# A nanobody against the melibiose operon regulator

An arginine in a loop of the target stood out at this site, lying between an aspartate and a methionine of the starting nanobody. The target was the regulator of the melibiose operon from Photobacterium profundum, possibly a single domain of it.

Target sequence: MRIAVKELNDKVGIKNVDHSANNIMSEVLLYISRNFRSNIKTRDIAEHLGLSPNYVTNIFTKNLGITIRQYILNLRVSYAKTLLIDTSLNITEIIYLSGFFSKNSFYLDFNHIAGCSPKDYSKSGFVVKLY

Starting nanobody: QVQLVETGGGSVQAGDSLTLSCAASERLSPGTDVGWYRQVPGKEREPVAALMAGAAKANYADSVEGRFTISRDNAKNTMYLRMSSLKPEDTAVYYCAAYLVDFIRGTTKYWGQGTQVTVSS

Computed backbone of the complex, before any changes:
């Protein structure tokens, strides 16, 4: 899943931070990269790192300009996109392997982030593979 | 070929606890996602609990959150589902499953044969 994390970080850009904040931010991103398919919250990240949840929220928003929740959803959708293109898994399997809680939230979040339905996204990837 | 074998099913009363075991015939790779699914006759299989590869926390269906615990013993190639406070609606065939998503070699799925859990009111 490091590919999906790298793609997202490239899109949002890393803002100027001091060196101690960069170290902490790297640890936050590493924890999220390993756990984004699980039902993690800011408090789980904070507990893992020995930090307060408010500090984690503040440093994350300052560096990336989006919430931890939004970052996690972006990663889950990126993972689902990869599964839609590169596997023969059915949609139910993709939804749960990507870490979503329900079909309804998956379709809403996927459409919001990807700009199209999972079905349309899968068709787009099929055309690309023909090349 | 990896085989998964569930054990520990049976008939119990509402409020009881039961632990299911799932033994793998050989070591699963570290990148393998593992989980428990259940199926009531006439309905689709539904995920119950999952432990994604490398993850610190498990996922649970809302209907079992706080009552069920998935765990994994890599030394024994075995995963478990500890079920407490069982309800009649937990009656189902329970399957363990493993998914290895490999974007180069393809996705491998392993499923057990299932074990019946029956919870009487």
């Amino acid at each position: 899943m490091r590919i999906a994390v790298k793609e997202l970080n490239d899109k949002v850009g890393i803002k100027n931070v001091d060196h101690s904040a960069n170290n902490i931010m790297s640890e936050v991103l590493l924890y999220i990269s390993r756990n984004f398919r699980s039902n993690i919250k800011t408090r789980d990240i904070a507990e893992h790192l020995g930090l307060s949840p408010n500090y984690v929220t503040n440093i994350f928003t300052k560096n990336l300009g989006i919430t931890i929740r939004q970052y996690i959803l972006n990663l889950r959708v990126s993972y689902a996109k990869t599964l839609l293109i590169d596997t023969s898994l059915n949609i139910t399997e993709i939804i749960y392997l990507s870490g979503f809680f329900s079909k309804n939230s998956f379709y809403l979040d996927f459409n919001h982030i990807a700009g199209c339905s999972p079905k349309d996204y899968s068709k787009s990837g099929f055309v690309v593979k023909l090349y | 070929q990896v085989q998964l074998v569930e054990t520990g099913g049976g008939s119990v009363q509402a409020g009881d606890s039961l632990t299911l075991s799932c033994a793998a015939s050989e070591r699963l790779s570290p990148g393998t996602d593992v989980g428990w699914y259940r199926q009531v006759p006439g309905k689709e299989r539904e995920p119950v609990a999952a432990l994604m590869a490398g993850a610190a926390k498990a996922n649970y269906a809302d209907s079992v959150e706080g009552r069920f615990t998935i765990s994994r013993d890599n030394a024994k190639n075995t995963m478990y589902l500890r079920m407490s406070s069982l309800k009649p609606e937990d009656t189902a065939v329970y399957y363990c499953a493993a998914y290895l998503v490999d974007f180069i070699r393809g996705t491998t799925k392993y499923w057990g044969q299932g074990t019946q859990v029956t919870v009487s009111s």

All structures were predicted, and every effect on binding came from a model's assessment of the interface, not from measurement. Numbering runs sequentially along each chain, without an antibody scheme. Mutations were always in the nanobody, and each variant was compared with its parent, the best design up to that point.

## CDR2 and the target's arginine loop

The first variant, A53D/N59L, sent computed binding sharply down. Nanobody N59 had hydrogen-bonded to the backbone of target R37 and N39, which a leucine side chain cannot do, while A53 had only grazed the target. The model could not place the variant reliably, so any such explanation remained an inference.

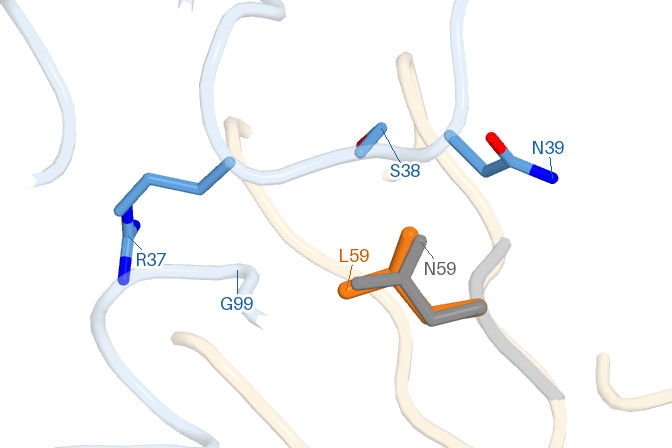
N59L laid onto the parent's pose near target R37, S38 and N39, with the old side chain gray, the new one orange and target residues blue. Dashes in these pictures mark polar contacts in a single prediction; the text follows the consensus of the predictions, so the two can differ.

With M52E/A56W, computed binding also fell steeply, and no dependable pose emerged. Nanobody M52 had rested against target R37 and L97, and A56 had made a backbone hydrogen bond to target N35. A charge beside the leucine or a bulky ring beside the asparagine may have been hard to accommodate.

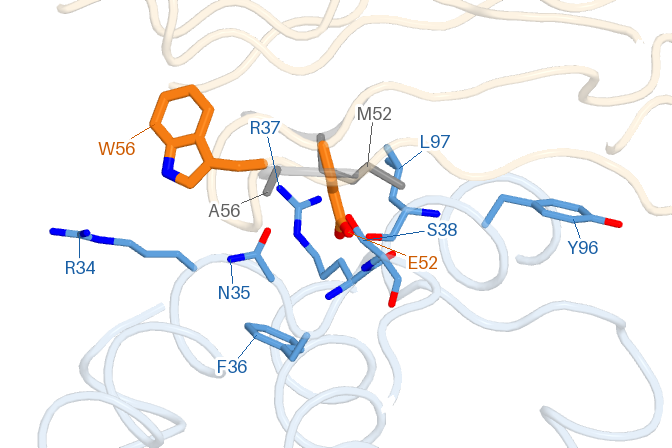
M52E/A56W laid onto the parent's pose near target N35, R37 and L97.

D33S/A56G/K57N brought another large drop in computed binding and left the pose uncertain. It removed the charges behind the salt bridges from nanobody D33 to target R37 and from nanobody K57 to target D44. Glycine may also have loosened CDR2.

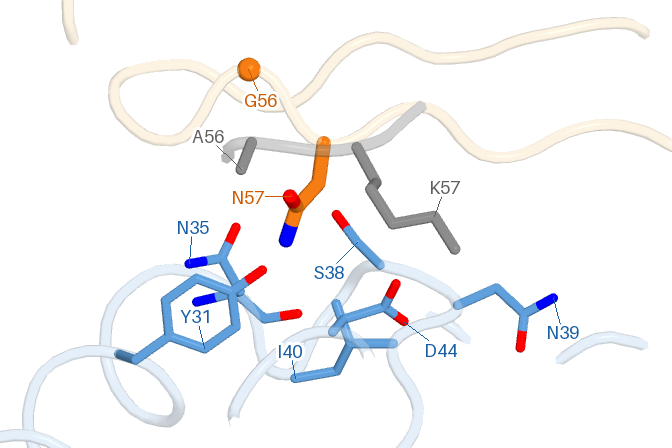
A56G/K57N laid onto the parent's pose near target N35, S38 and D44.

## CDR3 and the target's helical surface

Computed binding went down with A53F/Y99W. Nanobody Y99 had lain against target L89, E93 and L97, hydrogen-bonding to the glutamate. Tryptophan, which has no hydroxyl, met target Y96 and L97 instead, and new Y96 contacts from nanobody Y37 and A50 apparently did not compensate. Nanobody F53 hardly reached the target.

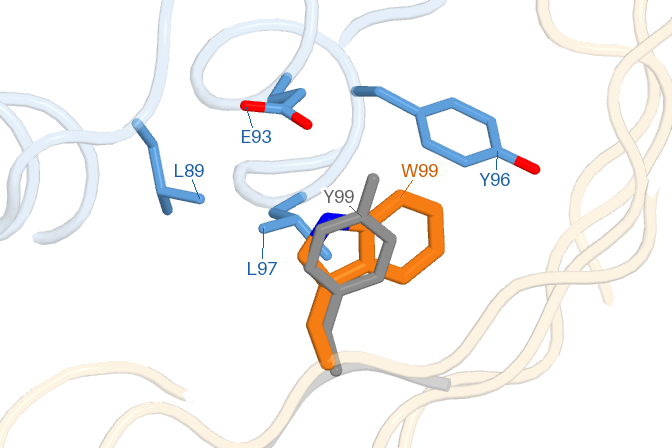
Y99W beside target L89, E93, Y96 and L97.

For D33P/A53F/F103R, computed binding was far lower, with no trustworthy placement. Nanobody F103 had covered target T82, L83, D86 and T87, a partly nonpolar patch that may suit a ring better than a charge. Proline also removed the salt-bridge partner of target R37, so the cause could not be separated.

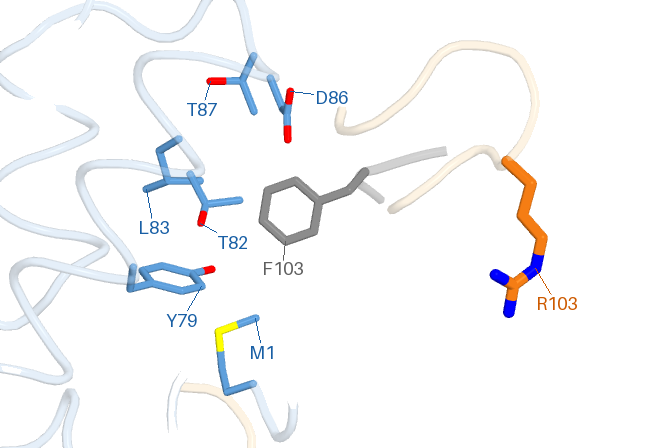
F103R laid onto the parent's pose near target T82, L83, D86 and T87.

D33S/G54M/Y99H likewise drove computed binding far down and gave no reliable complex. Serine again lacked the charge to pair with target R37, and histidine offered the target's leucines a smaller, more polar ring. Methionine added bulk where nanobody G54 had skimmed target R34 and N35.

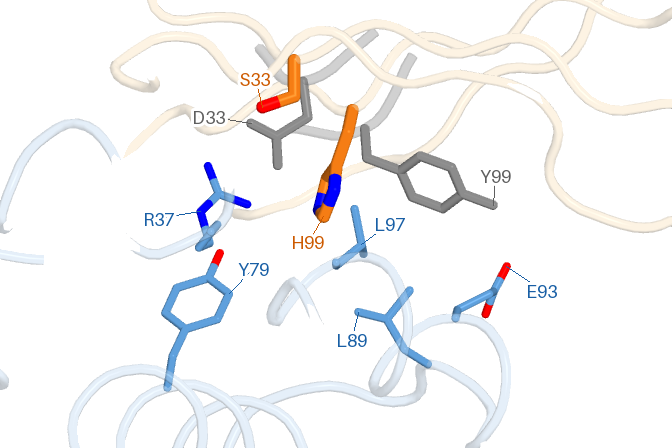
D33S/Y99H laid onto the parent's pose near target R37, L89, E93 and L97.

## Target N35 and E93

A56D/A58P raised computed binding and became the parent. Nanobody D56 kept the backbone hydrogen bond to target N35 and added contact with that residue, although nanobody K57 lost its bond to the backbone of target N39. Position 58 had no persistent target contact before or after, but proline may have stiffened CDR2.

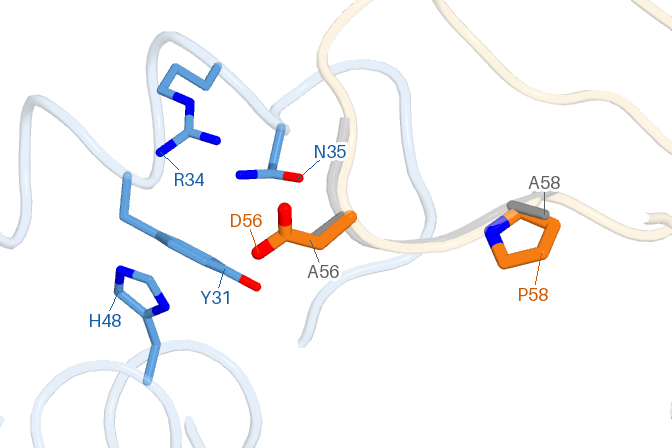
A56D/A58P near target Y31, R34 and N35.

On this parent, A53Y/Y99W lowered computed binding. Tryptophan retained only target L97, giving up L89 and the hydrogen bond to E93, while nanobody K109 picked up contact with target L89. Nanobody Y53 merely brushed target R37. The lost hydroxyl was again a plausible cause, though both W99 variants also carried a ring at position 53.

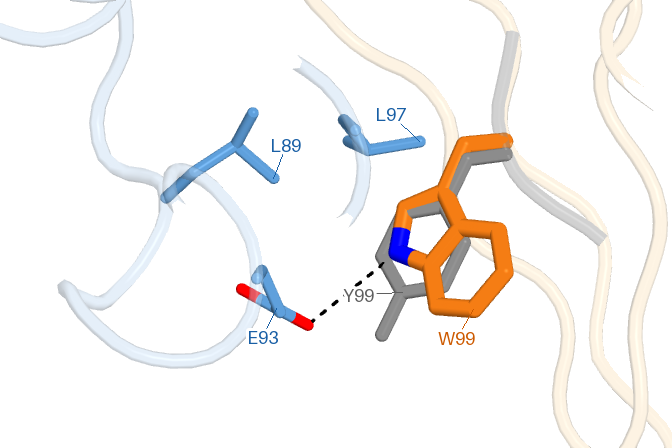
Y99W near target L89, E93 and L97.

## Between the target's loops

Computed binding went up with M52W/N59R, and both mutations were carried forward. Tryptophan kept methionine's contacts with target R37 and L97, extended to S38, Y96 and F101, and hydrogen-bonded to S38 and the R37 backbone.

Nanobody R59 bonded to target N39 and reached the backbone of G99 and F100, despite the like charge of target R76 nearby. Long side chains with hydrogen-bond donors thus appeared to tie the two target loops to CDR2.

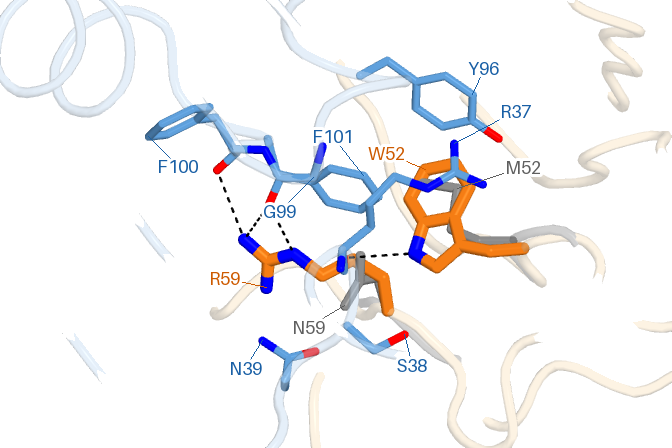
M52W/N59R among target R37, S38, N39, G99, F100 and F101.

G35A/R59N took computed binding down. The shorter asparagine bonded to the backbone of target R37 but no longer to G99 or F100, and nanobody W52 lost target S38 and F101. Nanobody A35, like the glycine, scarcely met target Y96, which made position 59 the likelier cause.

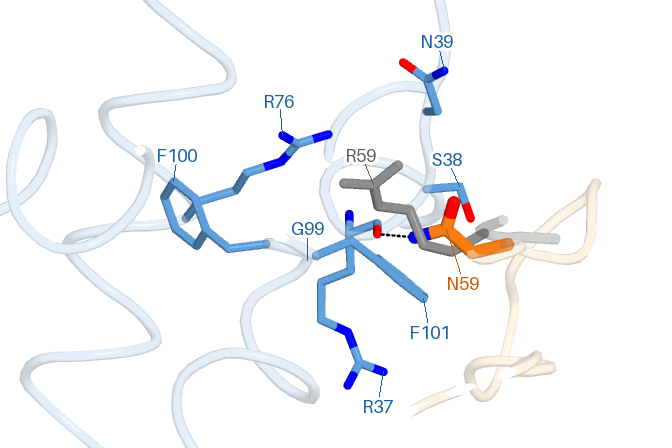
R59N near target R37, S38, G99 and F100.

A decline in computed binding also followed W52I/R59N. Isoleucine touched only target R37 and could supply none of tryptophan's side-chain hydrogen bonds. Asparagine bonded to the backbone of target R37 and N39 but fell short of G99 and F100.

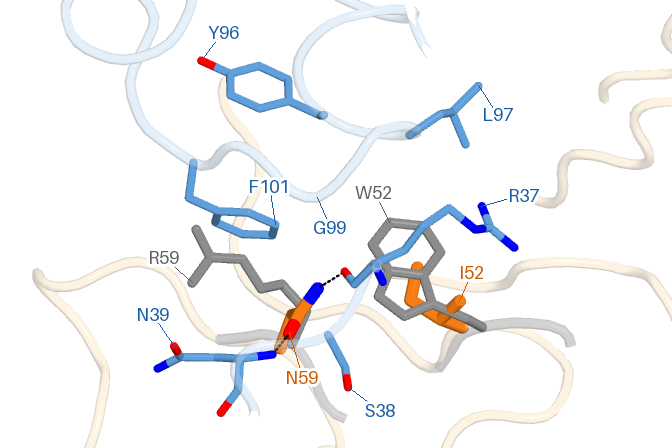
W52I/R59N near target R37, S38, L97 and G99.

## The rim and the neighbouring contacts

G31D/G35L/G54R moved computed binding up and became the parent. Nanobody D31 made no lasting contact, L35 only grazed target L97, and R54 skimmed target R34. Nanobody R59 gained a bond to the backbone of target R37 and lost the one to F100, while A50 and W52 left target Y96. The contacts did not explain the gain, though replacing flexible glycines may have steadied the nanobody.

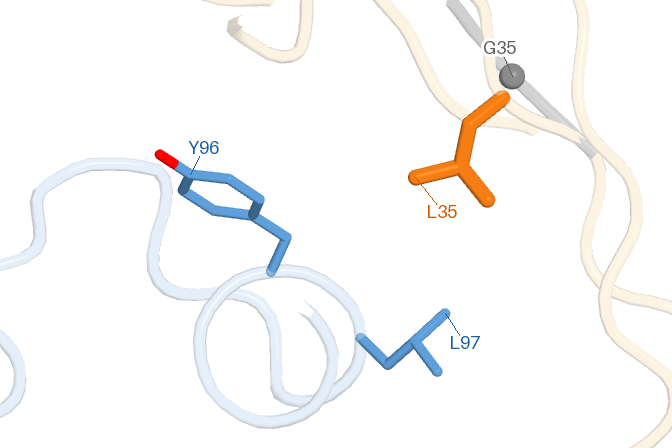
G35L near target Y96 and L97.

Under A55Y/F103D, computed binding went down. Where alanine had hardly touched, tyrosine spread along target R34 to R37 and hydrogen-bonded to R37. However, nanobody D103 gave up phenylalanine's whole patch and set a negative charge near target D86, which probably outweighed those additions.

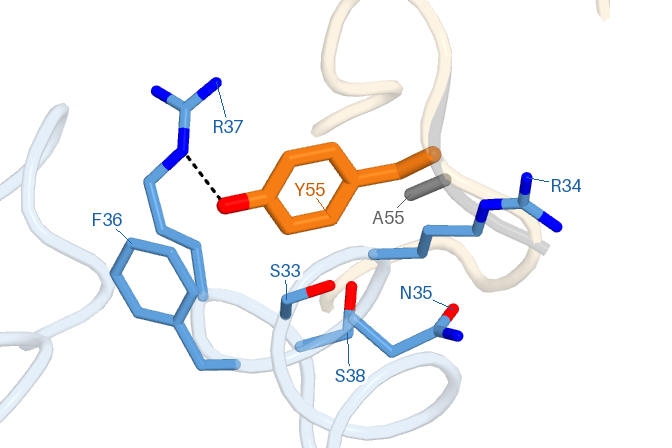
A55Y alongside target R34, N35, F36 and R37.

W52F/Y99N reduced computed binding. Phenylalanine lay against target R37, L97 and G99 but lacked the indole NH, and the hydrogen bonds to R37 and S38 disappeared. Nanobody N99 kept only target L97, losing L89 and E93. Either change could have contributed.

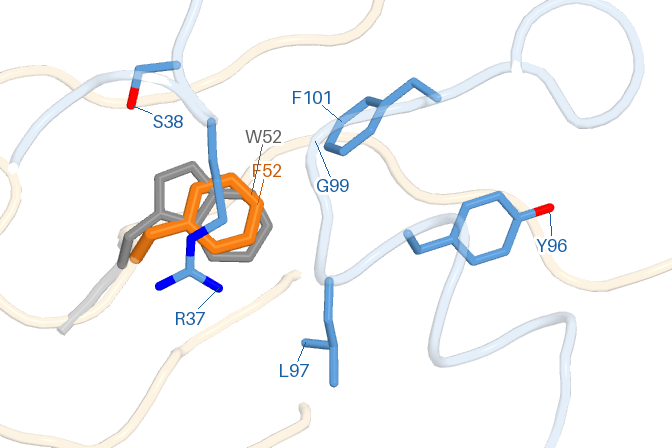
W52F near target R37, S38, L97 and G99.

Restoring the starting residues with W52M/R59N brought computed binding down as well. Methionine still met target R37 and L97 but made no hydrogen bonds, and asparagine lost the bond to target G99. Backbone bonds from nanobody K57 to target N35 and from P58 to target S38 also vanished, suggesting that the larger pair helped seat CDR2.

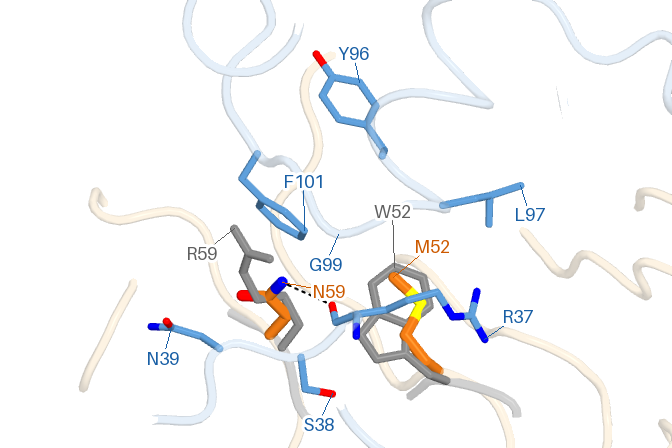
W52M/R59N near target R37, S38, L97 and G99.

## CDR2 and the target's charged residues

Computed binding dropped sharply with L35F/K57M. Methionine preserved the backbone bonds to target N35 and S38 but lost the salt bridge to D44 and the contact with I40. Nanobody F35 pressed against target Y96 and L97, while W52 lost its hydrogen bonds to target R37 and S38. The missing charge, crowding by the new ring, or both may have been responsible.

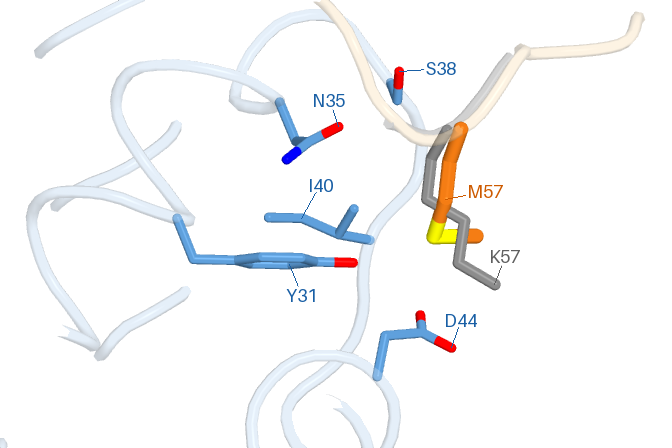
K57M near target S38, I40 and D44.

D56E/R59K/K109N left computed binding about level, and the parent was kept. Nanobody E56 held its bonds to target N35 and added a salt bridge to R34. Like arginine, K59 reached the backbone of target G99, while N109 traded the salt bridge with target E93 for a hydrogen bond. Gains and losses may have cancelled.

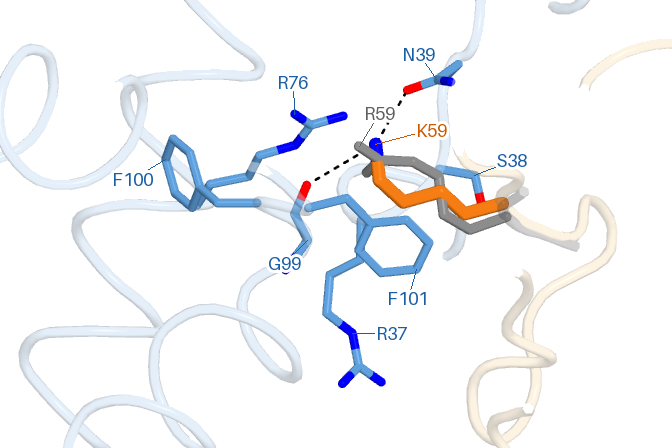
R59K near target N39, R76, G99 and F101.

With W52M/D56V/R59N, computed binding fell. Valine kept the backbone bond to target N35 but could not make aspartate's side-chain bond. Methionine again lost the hydrogen bonds to target R37 and S38, and asparagine the bond to G99. Since W52M/R59N had lowered computed binding on its own, valine's share was unclear.

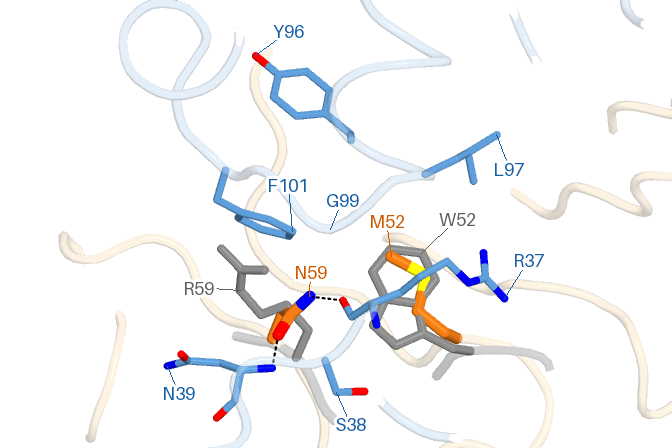
W52M/R59N near target R37, S38, G99 and F101.

## The whole interface

The best design combined A56D/A58P, M52W/N59R and G31D/G35L/G54R. Its computed binding was far above that of the start, and its interface was predicted with confidence.

Final nanobody: QVQLVETGGGSVQAGDSLTLSCAASERLSPDTDVLWYRQVPGKEREPVAALWARADKPRYADSVEGRFTISRDNAKNTMYLRMSSLKPEDTAVYYCAAYLVDFIRGTTKYWGQGTQVTVSS

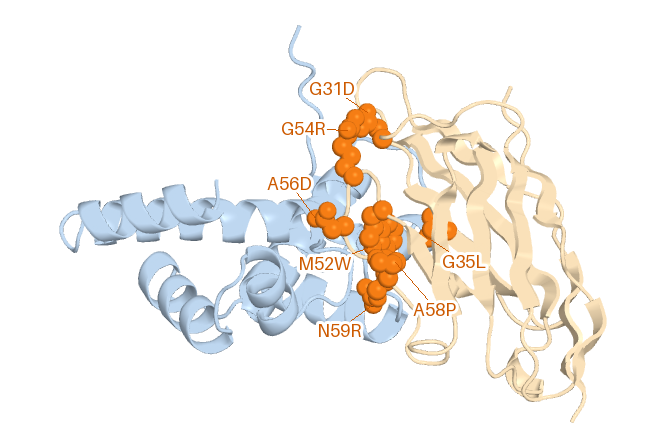
The final complex, with the target pale blue, the nanobody pale orange and side chains that differ from the start as orange spheres.

Every variant carried several mutations, so preferences at single positions remained inferences. The predictions favored a CDR2 bonded along target N35 to N39, with tryptophan at nanobody position 52 for both nonpolar contact and hydrogen bonding. They favored a long donor at 59, arginine or perhaps lysine, to reach target G99, and an acidic residue at 56 beside target N35.

Opposite charges were favored where nanobody D33 faced target R37 and nanobody K57 faced target D44. In CDR3, the predictions favored tyrosine at 99 for target L89, E93 and L97, and phenylalanine at 103 for the patch around target L83.

The changes to avoid, as far as the predictions showed, were removing those two salt bridges, shrinking the side chains at 52 and 59, replacing the tyrosine at 99 and putting a charge at 103.